# Side-chain chemistry at the interface of a minibinder and an anti-sigma kinase

A binder to this site must cover hydrophobic side chains that lie among charged groups and the exposed backbone of a loop. Burying nonpolar surface is generally favorable, but polar groups stripped of water need new partners. The target is an anti-sigma regulatory factor (a Ser/Thr protein kinase) from Synechococcales, and the binder is a 63-residue, three-helix protein. Both the complexes and the binding outcomes are computed, not measured.

Target sequence: MAPPQPDAPTLSVQPSPQELRRCSEWLTEHCRNQAVPPGPTGKLDLCLNEVLANLIDHGGAAHFSCPVDLTLELADCGDRSLATLTIVDAGPAFDPLSVSRGPLPRTLAEAEPGGLGLLLVNRFMDERSYRRAGDRNVLKLGIYFSKDP

Starting binder: MTEKERMEEILEELLKKIAEAFYTSESYEEYKKKVKEIYKQIIDKYQISFQTLLAYIRDNPNN

Here is the predicted structure of the unmutated complex.
Amino acid sequence: MAPPQPDAPTLSVQPSPQELRRCSEWLTEHCRNQAVPPGPTGKLDLCLNEVLANLIDHGGAAHFSCPVDLTLELADCGDRSLATLTIVDAGPAFDPLSVSRGPLPRTLAEAEPGGLGLLLVNRFMDERSYRRAGDRNVLKLGIYFSKDP
Amino acid sequence: MTEKERMEEILEELLKKIAEAFYTSESYEEYKKKVKEIYKQIIDKYQISFQTLLAYIRDNPNN
Repeated sequence: MAPPQPDAPTLSVQPSPQELRRCSEWLTEHCRNQAVPPGPTGKLDLCLNEVLANLIDHGGAAHFSCPVDLTLELADCGDRSLATLTIVDAGPAFDPLSVSRGPLPRTLAEAEPGGLGLLLVNRFMDERSYRRAGDRNVLKLGIYFSKDP
Repeated sequence: MTEKERMEEILEELLKKIAEAFYTSESYEEYKKKVKEIYKQIIDKYQISFQTLLAYIRDNPNN
């Protein structure tokens, strides 16, 4: 995975319920400015919300003292473009992508509600990667879109 | 309707309902409950099993 572009939009927020809507507004604004269509934008926004909500749920007091960094990058991939959202947090090591690769609940009643949301990240993103870099979780989520109307 | 087209319709409705639940919920706890209810609504509406819905979400049936 390539390093972030130098002038890519970046947002730093505390991982709190109040900041979730700010993150969505930031994402949708920059997707609109970069001509990302509403469909892919909606999928990125849903996945961002799922990841952030789970960070808040797992984070504890120490997690709230460290910001989450969001970066949105666009790349030209021939006849398509790729929008990549990078989410960096200082919380405990947790790979949100592992939910879709682990044992799945057999019934809806047994399902953990937070896990049901995270499964959608795997389905709706075209590119997904997680790594633990020192004391940081680094999650990259990407979606392709066509530039033509 | 092909199985792929039916799967895509189900996933599109799921995406739409979950996005709405996120913006209409007053707390993360309320949101999580709504997500679980949405799964149930989809299962009931399309007459599929929970395992079928999970298979659609986890991977395309052809993956």

Initially, the binder's first helix lies against target L46, L120 and F124, its second reaches target E50, D57 and L108, and its third meets the target loop from S100 to T107. Each step mutates the reference, meaning the best design so far, and is compared with it.

## 1. R58K

R58K leaves predicted affinity about the same. In the third helix, R58 packs against target L104 and hydrogen-bonds to the backbone of target S100. Lysine keeps only the packing, which suggests that the bond contributes little. The starting design remains the reference.

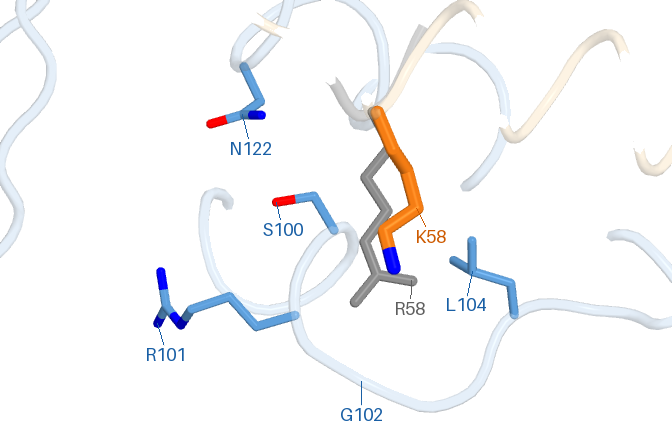
R58K near target S100, G102 and L104, with the old side chain in gray, the new one in orange and target residues in blue. Each close-up shows one of several predicted models, with close polar atoms joined by dashes; the text counts only contacts that most of the models share.

## 2. R58V/D59Q

With R58V/D59Q, the design again scores level with the reference and is not retained. Valine still touches target L104 but cannot supply the hydrogen bond to target S100. In the following loop, Q59 makes a backbone hydrogen bond to target R123, where D59 had no stable partner. Position 58 seems not to require a positive charge, although the second mutation could mask a loss.

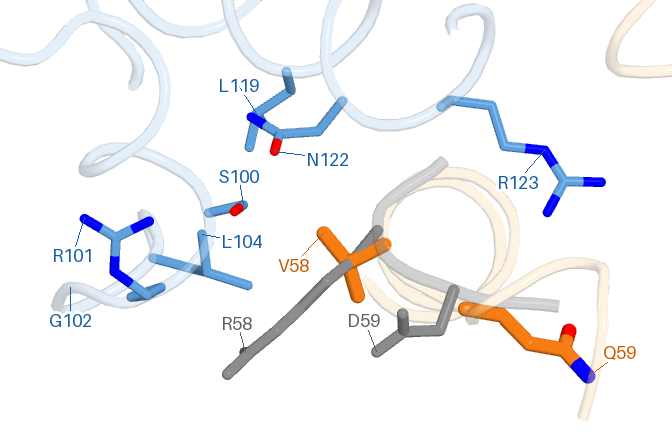
R58V/D59Q beside target S100, L104, L119 and R123.

## 3. Y28L

Y28L is predicted to bind far more tightly and becomes the reference. The tyrosine, in the second helix, lies against target A53 and D57 and hydrogen-bonds to target N54. Leucine instead meets target P17, L20 and I56, a nonpolar patch that plausibly suits a branched aliphatic side chain. Binder E29 also ceases to lie close to the like-charged target D57, which may relieve some repulsion.

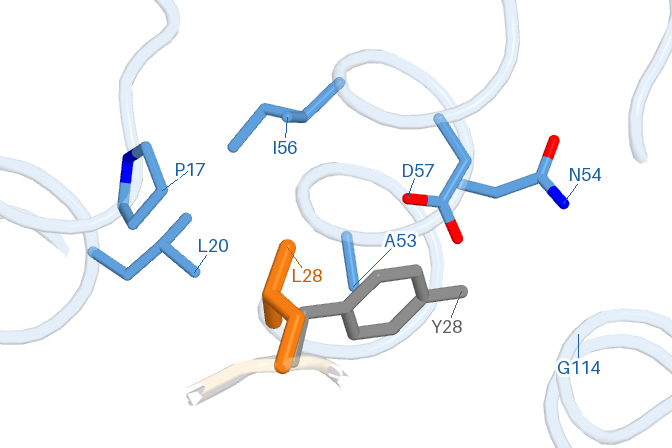
Y28L among target P17, L20, A53, N54, I56 and D57.

## 4. N62M

Predicted affinity falls with N62M, so the mutation is dropped. Near the binder's C-terminus, N62 hydrogen-bonds to target D126. Methionine replaces this with packing along target R123 to D126 and a backbone hydrogen bond to target R123. Meanwhile, binder L54 loses target L104, and binder Y56 loses its backbone bond to target R123. The new tail contacts may come at the expense of the third helix.

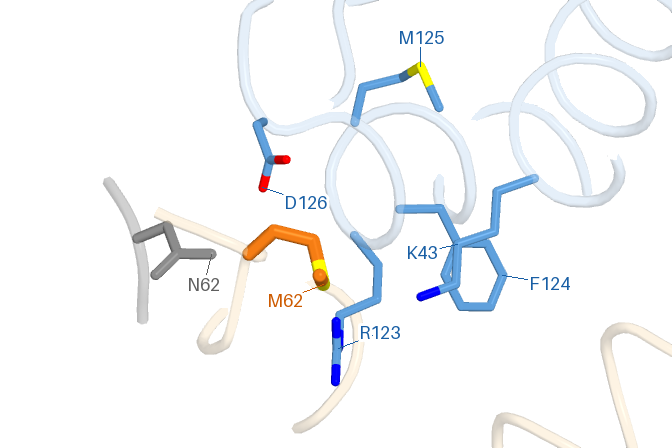
N62M near target R123, F124, M125 and D126, with the old binder superimposed on the new pose.

## 5. Y39H

Y39H is less likely to bind, by the model, and is set aside. From the second helix, Y39 packs against target L108 and L116 and hydrogen-bonds to the backbone of the latter. Histidine retains only the packing on target L116, and binder L15 loses target K43 and L46. A smaller, more polar ring probably covers these leucines less well.

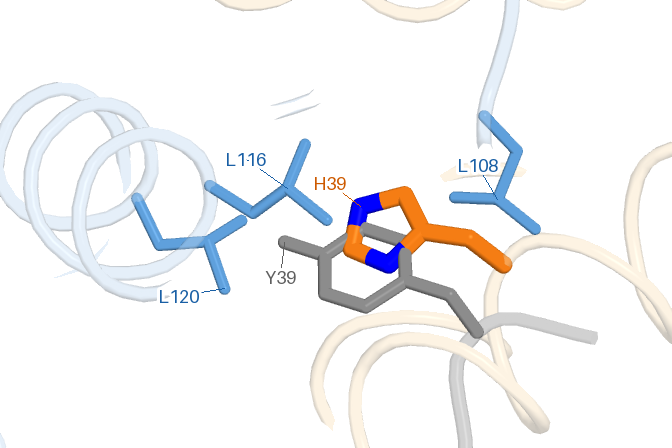
Y39H beside target L108, L116 and L120.

## 6. L28F/K40V

L28F/K40V scores far below the reference, which stays unchanged. F28 keeps target L20 but exchanges target P17 and I56 for N49, E50 and A53, a more polar setting. Further along the second helix, V40 lacks the contact that the long lysine makes with target L108. Binder K36 and Y39 also lose hydrogen bonds to the target backbone. Either mutation could be responsible.

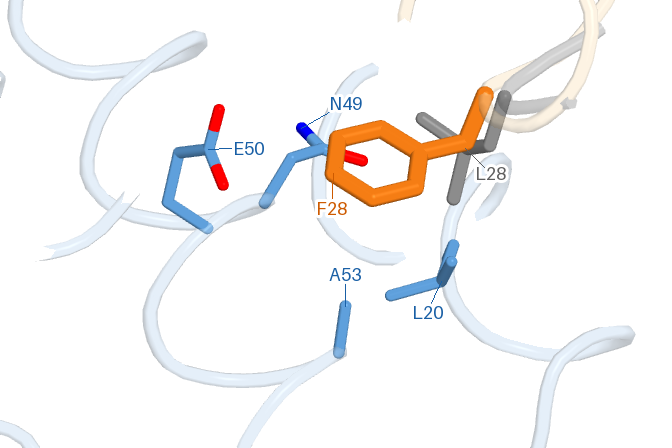
L28F near target L20, N49, E50 and A53, with the old binder superimposed on the new pose.

## 7. F22Y/Y23L/N62A

Predicted affinity is lower for F22Y/Y23L/N62A, and none of the three is kept. In the first helix, Y22 gives up phenylalanine's contact with target L20, packs against target D45, L46 and N49, and hydrogen-bonds to the aspartate and asparagine. L23 has no stable partner, whereas Y23 grazes target R21. A62 trades the bond to target D126 for a backbone bond to target N122 and packing on target R123. Binder L11 and L15 also lose hydrophobic contacts, which the new hydrogen bonds may not offset.

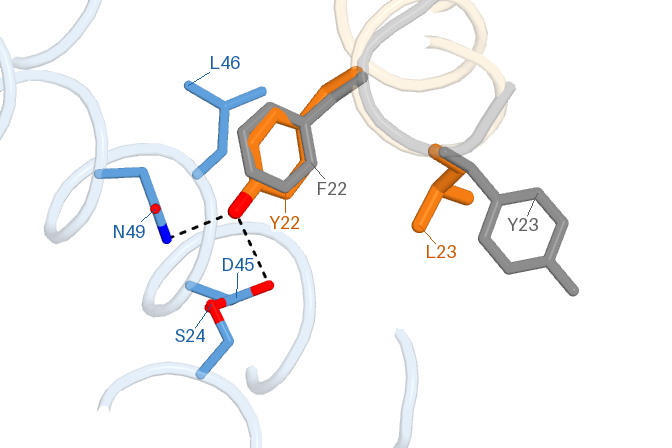
F22Y/Y23L near target S24, D45, L46 and N49, with the old binder superimposed on the new pose.

## 8. L28K/R58Q/N60D

L28K/R58Q/N60D is predicted to bind far more weakly and is discarded. K28 leaves the nonpolar patch to form a salt bridge with target D57. Q58 keeps target L104 but loses arginine's contacts with target S100, G102 and N122. In the tail, D60 lacks the hydrogen bonds that N60 makes to the backbone of target N122 and M125. Since position 58 tolerated earlier changes, the other mutations are likelier causes, though neither is isolated.

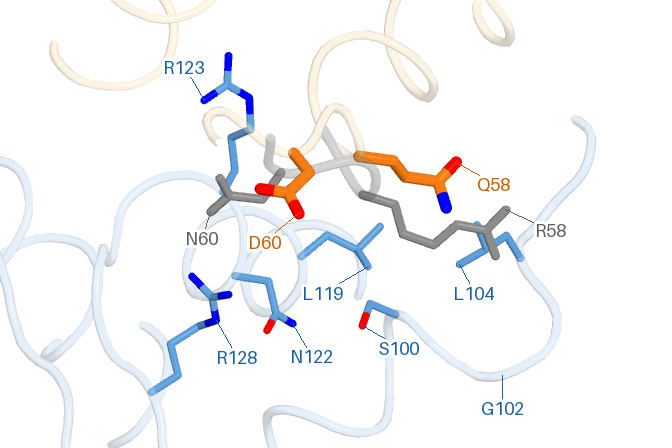
R58Q/N60D beside target S100, G102, L104 and N122.

## 9. I18V/L54F

I18V/L54F lowers predicted affinity and is not carried forward. In the first helix, the shorter V18 still touches target L46. In the third, F54 keeps target L104 and L116 but loses leucine's contact with target P105. Binder K36 also loses its bonds to the backbone of target L108 and A109. Both mutations preserve hydrophobicity, so shape is the probable difficulty.

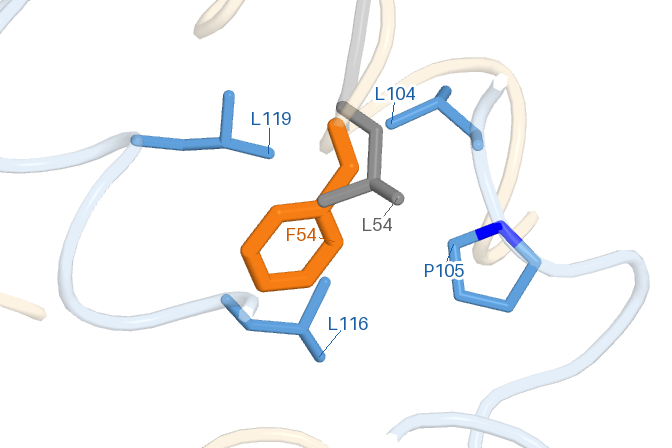
L54F among target L104, P105, L116 and L119.

## 10. L11F/I57V

Predicted affinity barely moves with L11F/I57V, and the reference stands. In the first helix, F11 adds target L120 to leucine's contacts with target R123 and F124. In the third, V57 loses that same leucine, keeps target L119 and gains a backbone bond to target N122. The larger residue may cover what the smaller one vacates.

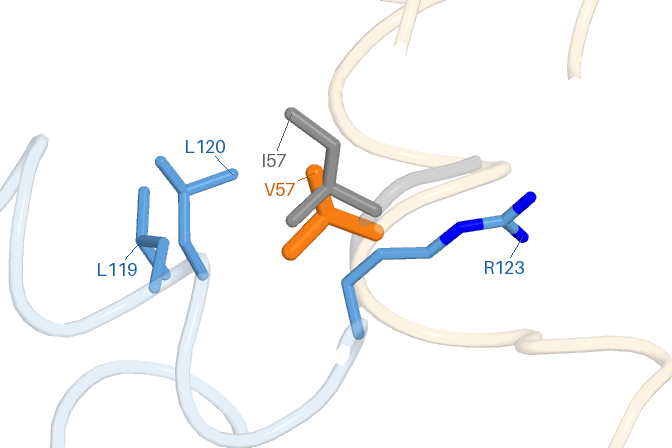
I57V beside target L119, L120 and R123.

## 11. L28F

On its own, L28F scores below the reference, so leucine stays. The ring retains target P17, L20 and I56 and adds A53, so lost contacts do not explain the result. A rigid, flat side chain may simply fit less comfortably, as with the original tyrosine. The drop is smaller than in step 6, suggesting that K40V added to that loss.

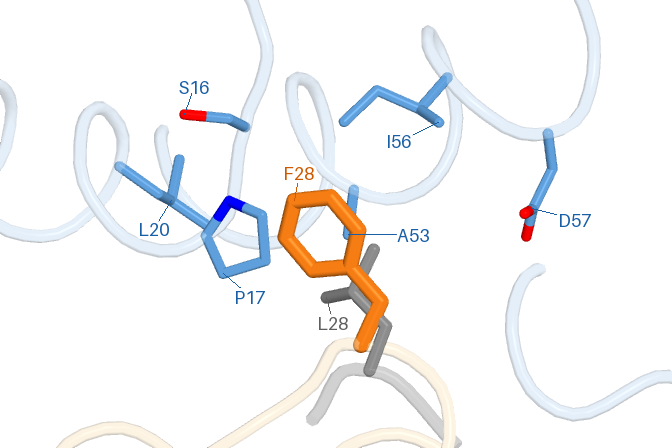
L28F among target P17, L20, A53 and I56.

## 12. K36L/Y39F

Predicted affinity rises with K36L/Y39F, which becomes the reference. In the second helix, K36 hydrogen-bonds to the backbone of target L108, A109 and A111 and packs against target L108 and P113. Leucine keeps only the proline contact. F39 retains target L116 but loses the hydrogen bond to it and the packing on target L108.

Contacts alone do not explain the gain. One possibility is that partly burying an amine and a hydroxyl costs more in desolvation than their bonds repay. This would fit the weaker prediction for polar H39, but neither mutation can take the credit alone.

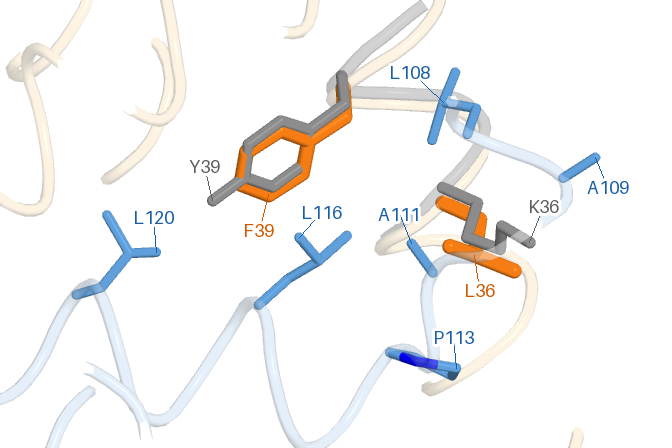
K36L/Y39F near target L108, A109, A111, P113 and L116.

## 13. L15V/Q51E

By the model, L15V/Q51E is far less likely to bind, and it is rejected. In the first helix, V15 keeps target L46 and F124 but no longer reaches target K43. In the third, E51 still packs against target R106 but loses glutamine's hydrogen bond to its backbone. A charged carboxylate cannot donate to a carbonyl, while valine is both shorter than leucine and less favorable in helices. Either effect could matter.

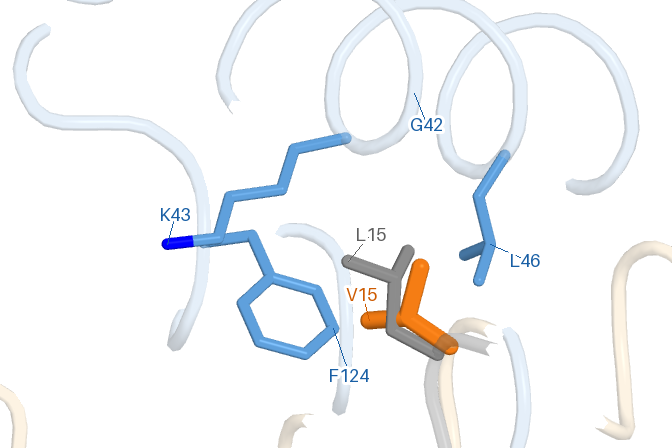
L15V beside target G42, K43, L46 and F124.

## 14. P61K

P61K makes no appreciable difference to predicted affinity and is not adopted. The proline only brushes target R123, and lysine finds no stable partner. This tail position appears peripheral to the interface.

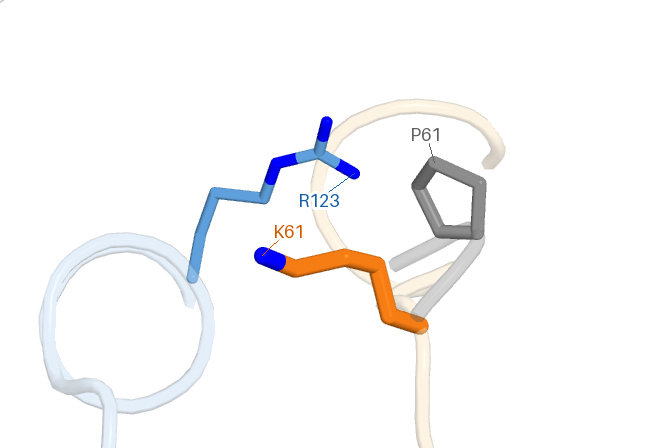
P61K near target R123.

## 15. L28A/R58F

Predicted affinity falls sharply with L28A/R58F, leaving the reference in place. Alanine keeps target A53 but loses target L20 and I56. F58 adds target L119 to arginine's contacts with target S100 and L104, while binder L54 loses target L104 and P105. An underfilled patch at position 28 fits the earlier steps, but the new ring may also displace the third helix.

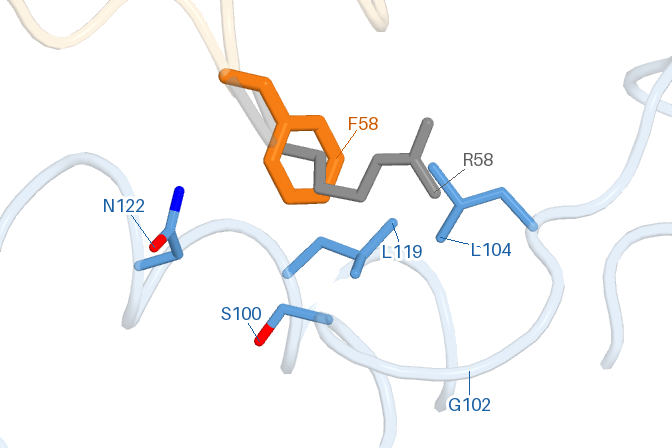
R58F beside target S100, G102, L104 and L119.

## 16. E12D/A19N/Y23K

E12D/A19N/Y23K is predicted to bind more tightly and becomes the reference. All three mutations lie in the first helix. Position 12 has no stable target contact before or after. Unlike alanine, N19 reaches the target, hydrogen-bonding to the backbone of G42 and packing against L46. K23 keeps tyrosine's backbone bond to target R21 but loses its packing there, while binder F22 gains both kinds of contact with that arginine. N19 offers the most direct explanation, although it is not tested alone.

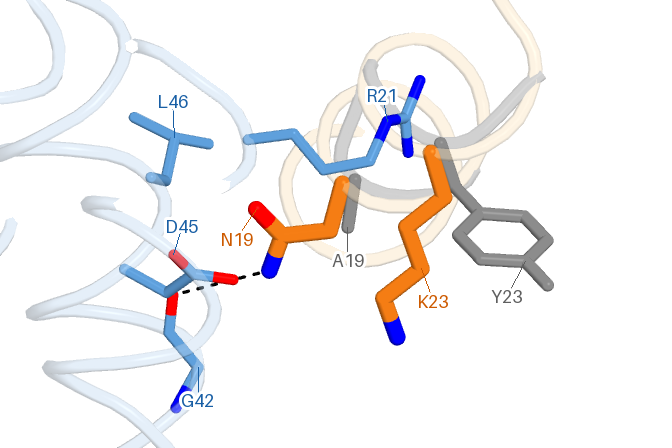
A19N/Y23K near target R21, G42, D45 and L46.

## The resulting design

The best design overall comes from step 16 and carries E12D/A19N/Y23K/Y28L/K36L/Y39F. Its predicted affinity is far higher than that of the starting binder, and its interface is modeled with confidence.

Final binder: MTEKERMEEILDELLKKINEAFKTSESLEEYKKKVLEIFKQIIDKYQISFQTLLAYIRDNPNN

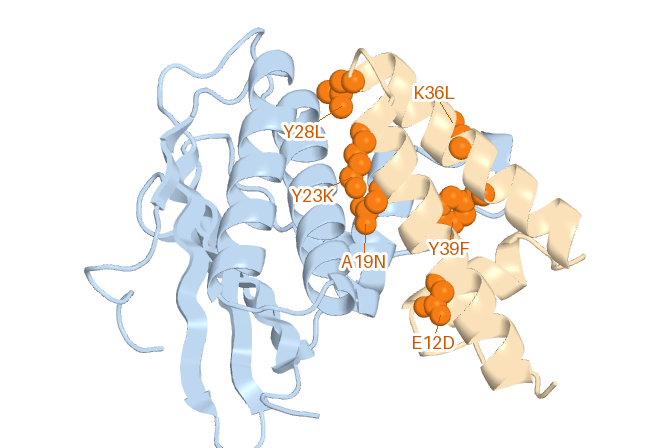
The whole final complex, with the target in pale blue, the binder in pale orange and side chains that differ from the start as orange spheres.

## What the target wants

The predictions favor hydrophobic side chains of well-matched size. The clearest case is leucine at binder position 28, facing target A53 and I56. Aromatic residues score lower there, as do designs containing lysine or alanine. Binder L36 and F39 are favored as a pair against target P113, L116 and L120.

Binder L15, I18 and F22 carry the first helix's packing on target L20, L46 and F124, while F50, L54 and I57 cover target L104, P105, L108, L116 and L119. Designs that alter L15, I18, F22 or L54 score lower, though always with other mutations present. The same caution applies to keeping a long side chain at binder position 40 and a neutral amide at 51, and to placing asparagine at 19.

The final model also pairs binder Y31 with target E50 and binder K32 with target D57. Binder position 61 appears tolerant, as does 58 toward lysine or valine. The predictions argue against histidine at binder position 39, methionine at 62, and giving up well-fitted nonpolar packing for an extra hydrogen bond or salt bridge.